The target was a bacterial acyltransferase: MPYRNAPISIEDGAWIGAKTTVCPGVTVHRNAILTVGSVATKDMEENGIYQGNPAVKIRERIIKGIQ

The starting antibody Fv, numbered sequentially along each chain, was: VH: EVQLVESGGGVVQPGGSLRLSCVASGFTLSDYNTNWVRQAPGKGLEWVAFVLSKTNSKYYAESVRGRFTISRDDSKNTVFLQMDSLRPEDTAIYYCAKNGVDPETGDILLYFEHWGQGTLVTVSS VL: QSALTQPASVSGSPGQSITISCTGTTSNIGFLDYVSWYQQHPGKAPKAIIFDVDERPSGISNRFSGSKFGNTASLTISGLQAEDEADYYCAAFDVDTTTLFGGGTKVTVL

Folding the sequences together gives this model.
Amino acid sequence: MPYRNAPISIEDGAWIGAKTTVCPGVTVHRNAILTVGSVATKDMEENGIYQGNPAVKIRERIIKGIQ
Amino acid sequence: EVQLVESGGGVVQPGGSLRLSCVASGFTLSDYNTNWVRQAPGKGLEWVAFVLSKTNSKYYAESVRGRFTISRDDSKNTVFLQMDSLRPEDTAIYYCAKNGVDPETGDILLYFEHWGQGTLVTVSS
Amino acid sequence: QSALTQPASVSGSPGQSITISCTGTTSNIGFLDYVSWYQQHPGKAPKAIIFDVDERPSGISNRFSGSKFGNTASLTISGLQAEDEADYYCAAFDVDTTTLFGGGTKVTVL
């Protein structure tokens, strides 16, 4: 069951945008964002904003007032 | 000095095609995201398309998806917008705009830092 | 219909402060801190005046300031001057659609 086709894990505060793909075995860490139309092929770091196919980190979130 | 110069606008009948160019100078196009943003006469701004520099991934507004194609020629430092199946509602000034980048982190800044002067596209029946 | 809602017009007298609102949704202004504001004089291209809610690009007067609360961002122009008369657009990065613009606000200096 969880092999190369391992389950997808999406942690608290993450947002998976419209028309995206999250590949098997990928973890979307806390507060990470996969933007519209993007394809996540590797784990997405906490607070990272990911875009593209394959998705790359384009920016780290800055949360005003709360770290 | 950063400059973006659009060209290729003109008058075309519905169903026609146009190809816009945006020539960049003062920066290397492949280090930044380049966007097309349009403004219909007397109306507001509408994002149209962009190409993500890091992956060459292309994104389109739903209103133009399947009709417009953005592309990039890095050897000419130029971004193109091929517009097919044009409609009267595509009439607008088309601006080329680039995102900023944080010089310390390399992060893409999510705003349009520099704009060209635009090129007018008129689709009339 | 604009994805972000702005008032059609705002006016003020020289030296006063005015505020322009920009209301979006959770997927843009509510969840993220990537709001920008653009000034456009007639016949000219837009010019960025605020990004990341409250940051000013180099060369932009500190009379321009930004903030947000909930799903609403605000642009404040203090010490209003004749040259501030222009159209102002908000924009926000949206997780589900990319960049959205407001419908624009015409600022009139009385």

Every structure and binding change here was predicted by computation, not measured.

## Mutant 1

We began with heavy-chain L52S+D107E+L109V and light-chain T97R. Heavy-chain L52 had packed on target Q51 and D107 on target R59, while L109 only grazed R59 and light-chain T97 grazed target V36. Predicted affinity went down, so we kept the starting design as the incumbent. The mutant could not be placed confidently on the target, and no single mutation could be blamed.

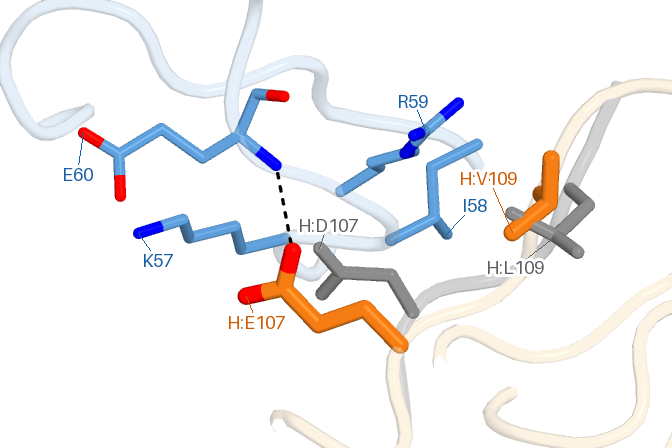
Heavy-chain D107E+L109V near target I58, R59 and E60, with old side chains gray, new ones orange and target residues blue. Only one of the repeated predictions is pictured each time, with dashes for its possible hydrogen bonds; the text follows the consensus of the predictions, so the two can differ.

## Mutant 2

Next came heavy-chain Y59T+I108Y+L110F and light-chain F93Y. Heavy-chain Y59 had packed on target Q51 and hydrogen-bonded to the G52 backbone. In CDR-H3, I108 packed on target I58 and shared a backbone hydrogen bond with it, and L110 brushed I58 and R59. Light-chain F93 lay against target T35.

If these mutations were made, binding would be expected to stay about the same, so the incumbent stood. Heavy-chain T59 lost the tyrosine's contacts, Y108 kept the isoleucine's, and F110 packed on target I49, I58 and R59. Light-chain Y93 added a hydrogen bond to target Q51. Gains and losses may have cancelled.

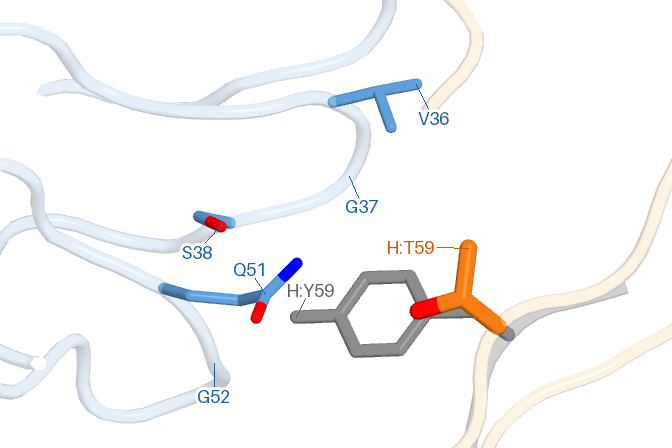
Heavy-chain Y59T near target V36, Q51 and G52.

## Mutant 3

We then tried heavy-chain F50Q+T55Q+Y59F and light-chain T26S. Heavy-chain F50 and Y59 had packed on target Q51, heavy-chain T55 on target V56, and light-chain T26 on target W15. The predicted effect on binding was essentially null, and nothing was kept.

Both new glutamines hydrogen-bonded to target Q51, but heavy-chain F59, lacking a hydroxyl, gave up the bond to target G52 and packed on G37. Light-chain S26 hardly reached W15, and heavy-chain K54 let go of target V56 and K57. The new bonds apparently only offset such losses.

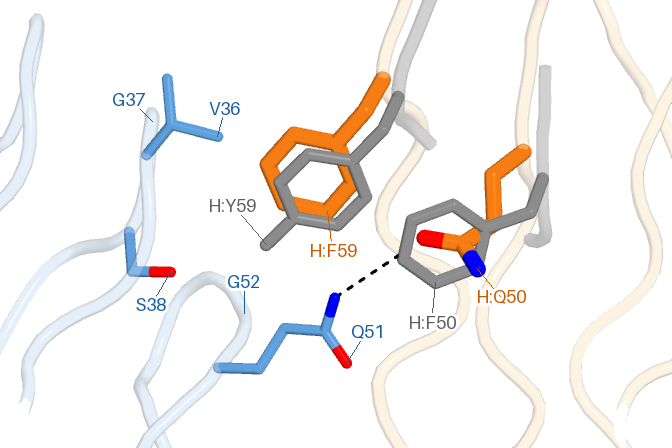
Heavy-chain Y59F+F50Q near target G37, Q51 and G52.

## Mutant 4

Now take heavy-chain L110F alone, where the leucine had only skimmed target I58 and R59. For this mutant, predicted binding was higher, and it became the incumbent. The phenylalanine packed on target I49, I58 and R59, all strand residues. Its larger ring probably covered a greasy patch, formed by two isoleucines and the arginine's hydrocarbon stem, that leucine could scarcely reach.

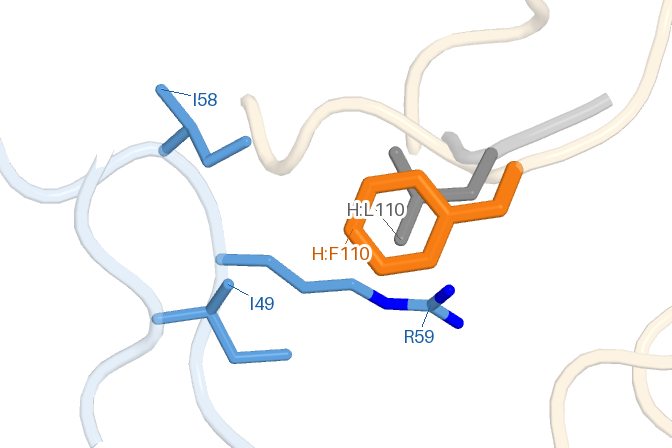
Heavy-chain L110F with target I49, I58 and R59.

## Mutant 5

This mutant carried heavy-chain I108F+F110W and light-chain L32Q+V95R. The two heavy-chain residues had covered the patch around target I58. Light-chain L32 and V95 had packed on target I33, with V95 also touching W15 and bonding backbone to backbone with V36.

Relative to the incumbent, the set was predicted to disfavor complex formation, and we dropped it. No reliable pose emerged. Crowding around target I58 or polar groups against target I33 could have been responsible.

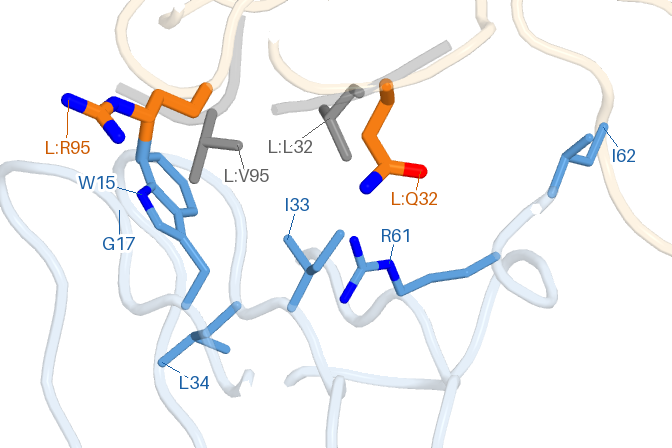
Light-chain V95R+L32Q near target W15 and I33.

## Mutant 6

Heavy-chain F110D replaced the ring lying on target I49, I58 and R59. With aspartate in place, the target was predicted to be engaged less well, and F110 stayed. There was no dependable pose to inspect. Despite the nearby arginine, a short, charged side chain probably suited the hydrophobic patch poorly.

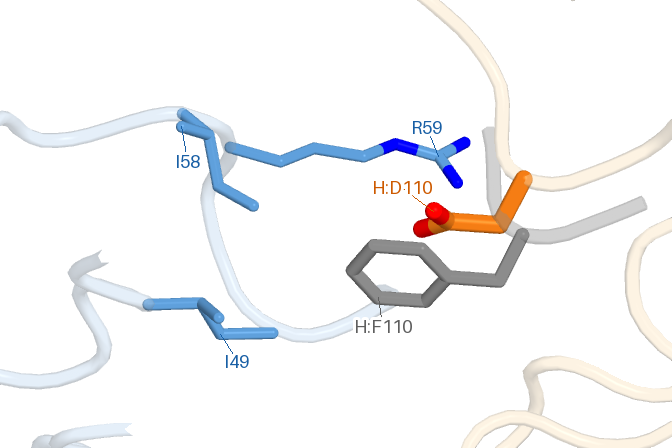
Heavy-chain F110D with target I49, I58 and R59.

## Mutant 7

Heavy-chain I108V trimmed one carbon from a residue that had packed on target I58 and hydrogen-bonded to it through the backbone. Predicted affinity went up, giving us a new incumbent. Valine kept the backbone bond but lost the packing in this model, so the contacts did not explain the gain.

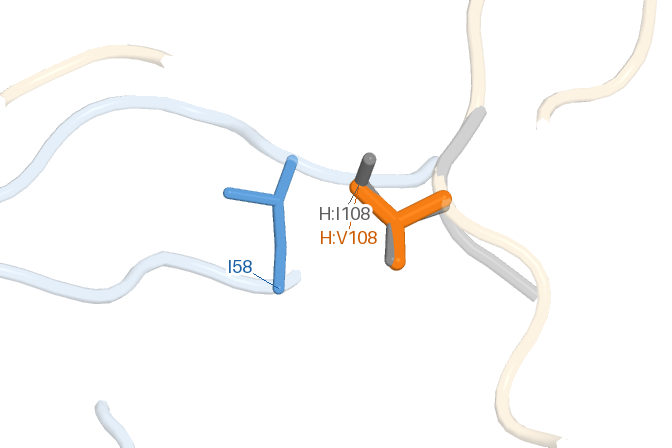
Heavy-chain I108V beside target I58.

## Mutant 8

Next door we tried heavy-chain D107I. The aspartate had packed on target R59 and, in the incumbent, hydrogen-bonded to the E60 backbone. Were this mutation made, predicted binding would be badly compromised, so D107 stayed.

Isoleucine still packed on R59, but its side chain could not accept a hydrogen bond. The bond to E60 vanished, as did the one between heavy-chain V108 and target I58. The aspartate probably held this part of CDR-H3 against the target strand.

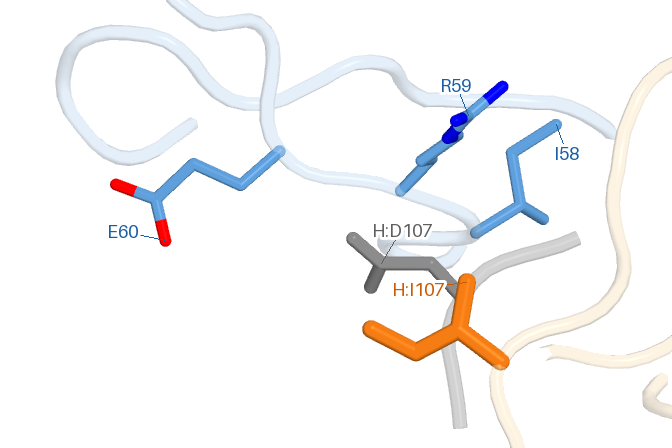
Heavy-chain D107I near target I58, R59 and E60.

## Mutant 9

Light-chain T98L changed a CDR-L3 threonine that had made only glancing contact with target V36. The predicted effect on binding was favorable, and we carried it forward.

Leucine packed on V36, plausibly because a longer, nonpolar side chain could bridge the gap. Other contacts shifted too: light-chain D33 and Y34 gained bonds to the backbones of target K64 and I62, while light-chain T26 and D96 lost contact with target W15.

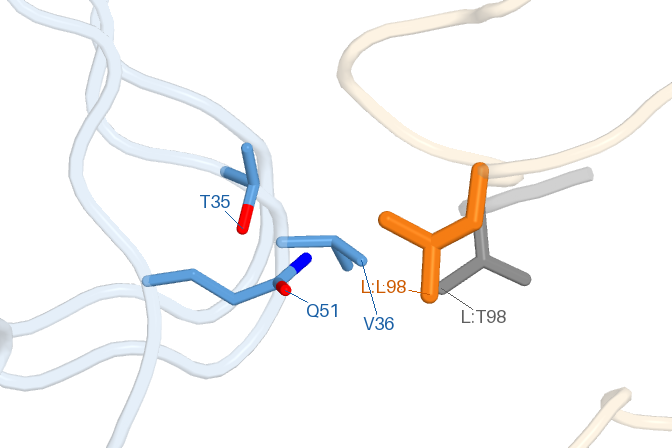
Light-chain T98L near target T35, V36 and Q51.

## Mutant 10

Light-chain D96N removed the charge from a residue hydrogen-bonded to the backbone of target A18. Predicted binding held steady, and the incumbent remained. Asparagine made the same bond, which suggested that the charge was dispensable. The bonds from light-chain D33 and Y34 to target K64 and I62 disappeared again, at little apparent cost.

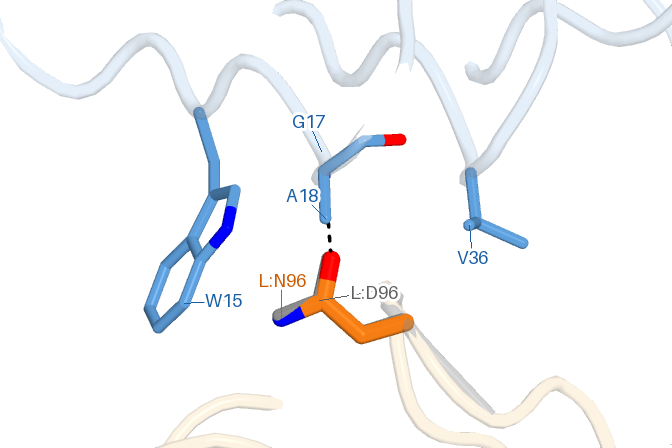
Light-chain D96N near target W15, G17 and A18.

## Mutant 11

We then combined heavy-chain T55G with light-chain F93W+V95L+D96N. Heavy-chain T55 had rested on target V56. In the light chain, F93 had touched target T35, V95 had packed on W15 and I33, and D96 had bonded to A18. Relative to the incumbent, this set was predicted to favor complex formation, and all four mutations went forward.

Light-chain W93 now reached target I49 as well, L95 added G17, and N96 kept its bond. Heavy-chain G55 made no lasting contact, and its neighbor K54 released target V56 and K57. Broader packing by CDR-L3 was a plausible cause, although only D96N had been tested alone.

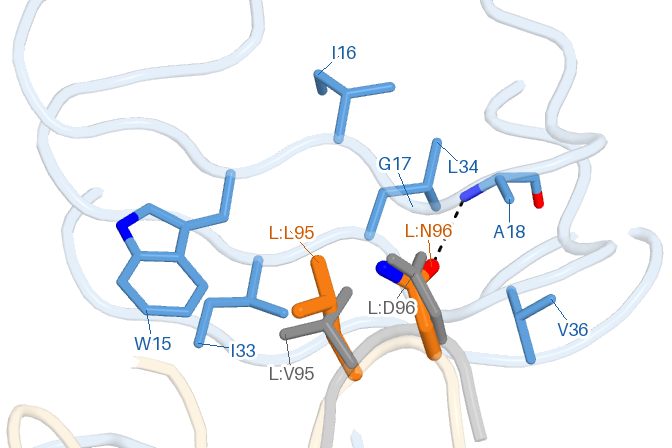
Light-chain V95L+D96N near target W15, G17, A18 and I33.

## Mutant 12

Light-chain D52N, in CDR-L2, altered an aspartate that had formed a salt bridge with target R59. With asparagine in place, the target was predicted to be engaged less well than by the incumbent, so D52 stayed. The amide packed on target I62, and heavy-chain V108 gained a backbone bond to R59, but the salt bridge was gone. Here, unlike at light-chain 96, charge seemed to matter.

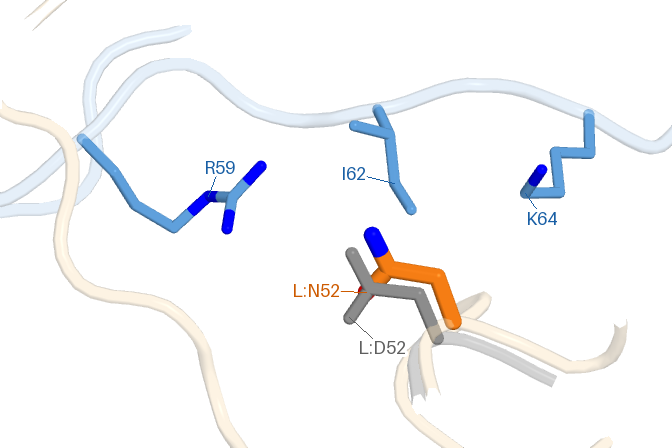
Light-chain D52N with target R59, I62 and K64.

## Mutant 13

Light-chain D52Q put a longer amide in place of the same partner of target R59. Predicted affinity went down sharply, and we discarded the mutant. Glutamine hydrogen-bonded to R59, packed on target I62 and made a backbone bond to K64. Neutral contacts apparently could not replace the charge pair, and the extra length may have added strain.

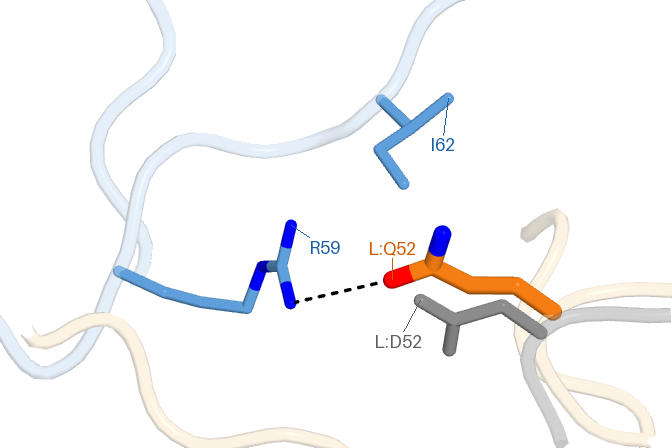
Light-chain D52Q with target R59 and I62.

## Mutant 14

Heavy-chain L109D placed an acid where leucine had lightly touched target R59. If it were made, binding would be expected to suffer greatly, and L109 was retained.

The new aspartate did form a salt bridge with R59, but light-chain D52 lost its own. The two acids probably competed for one arginine, and partly burying another charge may have been costly.

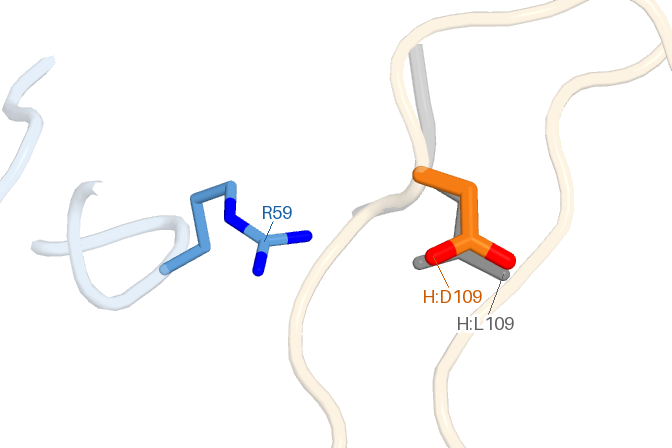
Heavy-chain L109D beside target R59.

## Mutant 15

Light-chain L95T replaced the leucine packed on the target's loop residues W15, G17 and I33. The predicted effect on binding was strongly unfavorable, so leucine stayed. Threonine kept the backbone bond to target V36 and both touched and hydrogen-bonded to W15, but no longer reached G17 or I33. A polar bond seemed poor compensation for that lost nonpolar cover.

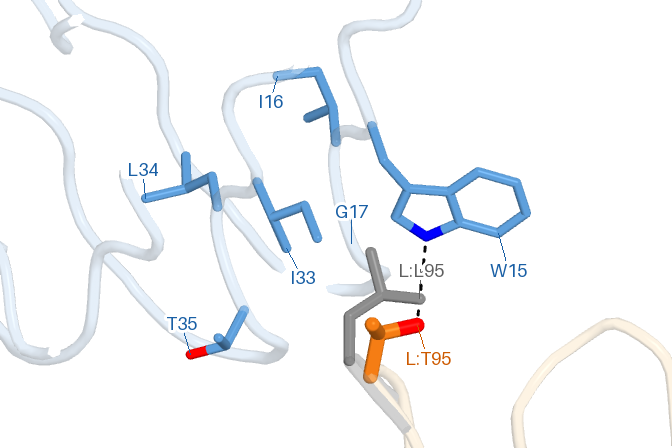
Light-chain L95T near target W15, G17 and I33.

## Mutant 16

Here we made heavy-chain D102S and light-chain E55K+L95I+L98I. Neither acid had a persistent target contact in the incumbent. Light-chain L95 had covered target W15, G17 and I33, and L98 had covered V36. For this mutant, predicted binding was lower, and it was set aside.

The isoleucines kept the leucines' partners, and the other two positions stayed out of contact, so the contacts gave no explanation. Different side-chain branching, or less negative charge near a basic stretch of the target, may have contributed.

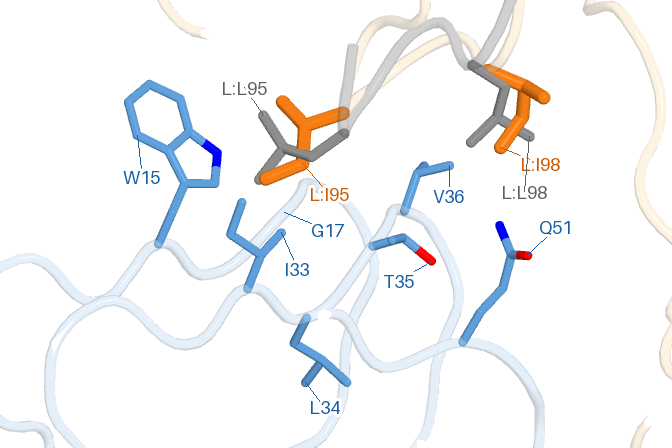
Light-chain L95I+L98I near target W15, I33 and V36.

## Mutant 17

We next tried heavy-chain L52Y+Y59S and light-chain Y34I+W93F. Heavy-chain L52 and Y59 had packed on target Q51, with Y59 also bonding to S38 and G52. Light-chain Y34 had covered target I49 and R59, and W93 had covered T35 and I49.

Relative to the incumbent, the set was predicted to strongly disfavor complex formation, and we rejected it. No credible pose was found. Removing or shrinking three aromatic contacts was a likely cause, though none was isolated.

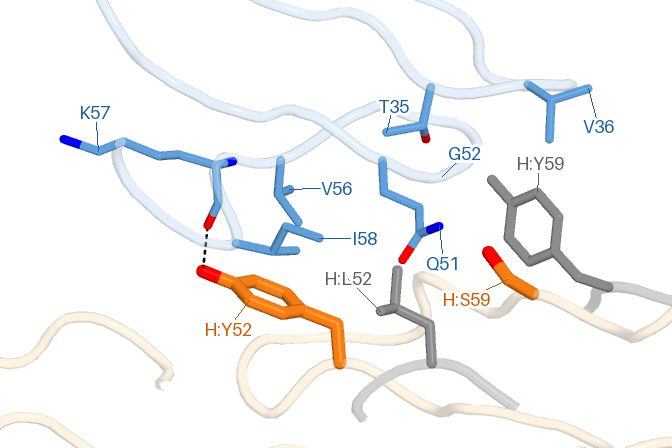
Heavy-chain Y59S+L52Y near target Q51, G52 and V56.

## Mutant 18

Light-chain F31A removed a CDR-L1 ring that had packed on target W15. With alanine in place, the target was predicted to be engaged about as well as before, and the incumbent stood. Alanine still touched W15, suggesting that the ring had added little.

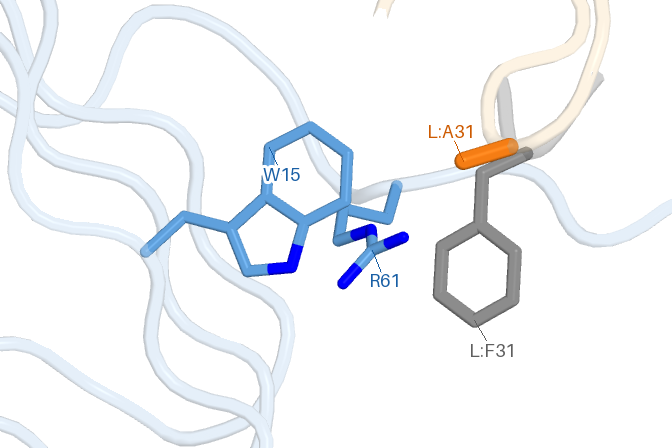
Light-chain F31A with target W15 and R61.

## What the predictions favored

The best design overall was mutant 11: VH: EVQLVESGGGVVQPGGSLRLSCVASGFTLSDYNTNWVRQAPGKGLEWVAFVLSKGNSKYYAESVRGRFTISRDDSKNTVFLQMDSLRPEDTAIYYCAKNGVDPETGDVLFYFEHWGQGTLVTVSS VL: QSALTQPASVSGSPGQSITISCTGTTSNIGFLDYVSWYQQHPGKAPKAIIFDVDERPSGISNRFSGSKFGNTASLTISGLQAEDEADYYCAAWDLNTLTLFGGGTKVTVL

It carried heavy-chain T55G+I108V+L110F and light-chain F93W+V95L+D96N+T98L. Its predicted binding was far better than the starting design's, although the modelled interface was only moderately confident.

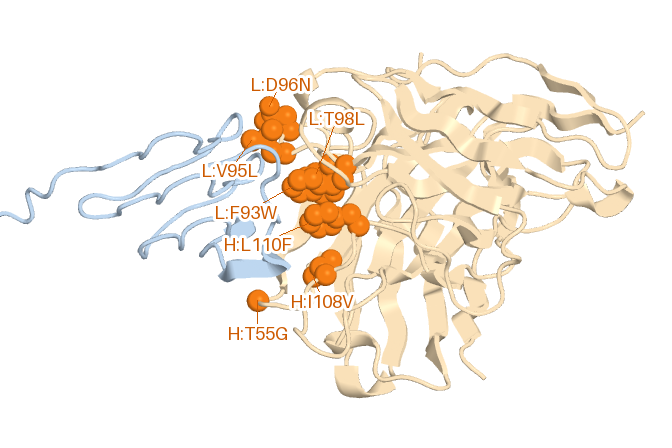
The final complex, with the target pale blue, the binder pale orange and side chains that differ from the start as orange spheres.

So what did this target want? On the strand surface of target I49, I58 and R59, the predictions favored phenylalanine at heavy-chain 110 and a compact valine at 108, bonded to the target backbone. They favored aspartate at heavy-chain 107, bonded to target E60, and at light-chain 52, paired with target R59.

On the target's loops, they favored nonpolar cover: leucine at light-chain 95 over W15, G17 and I33, and at light-chain 98 over V36. Light-chain 96 took either aspartate or asparagine, and light-chain 31 needed no ring. Light-chain W93 and Y34 and heavy-chain Y59 also sat in the interface, but were only ever changed in groups.

The predictions argued against polar or charged residues on the hydrophobic patches, against replacing heavy-chain D107 or light-chain D52 with neutral residues, and against a rival acid at heavy-chain 109. They gave no reason to trade an established charge pair or good packing for an extra hydrogen bond.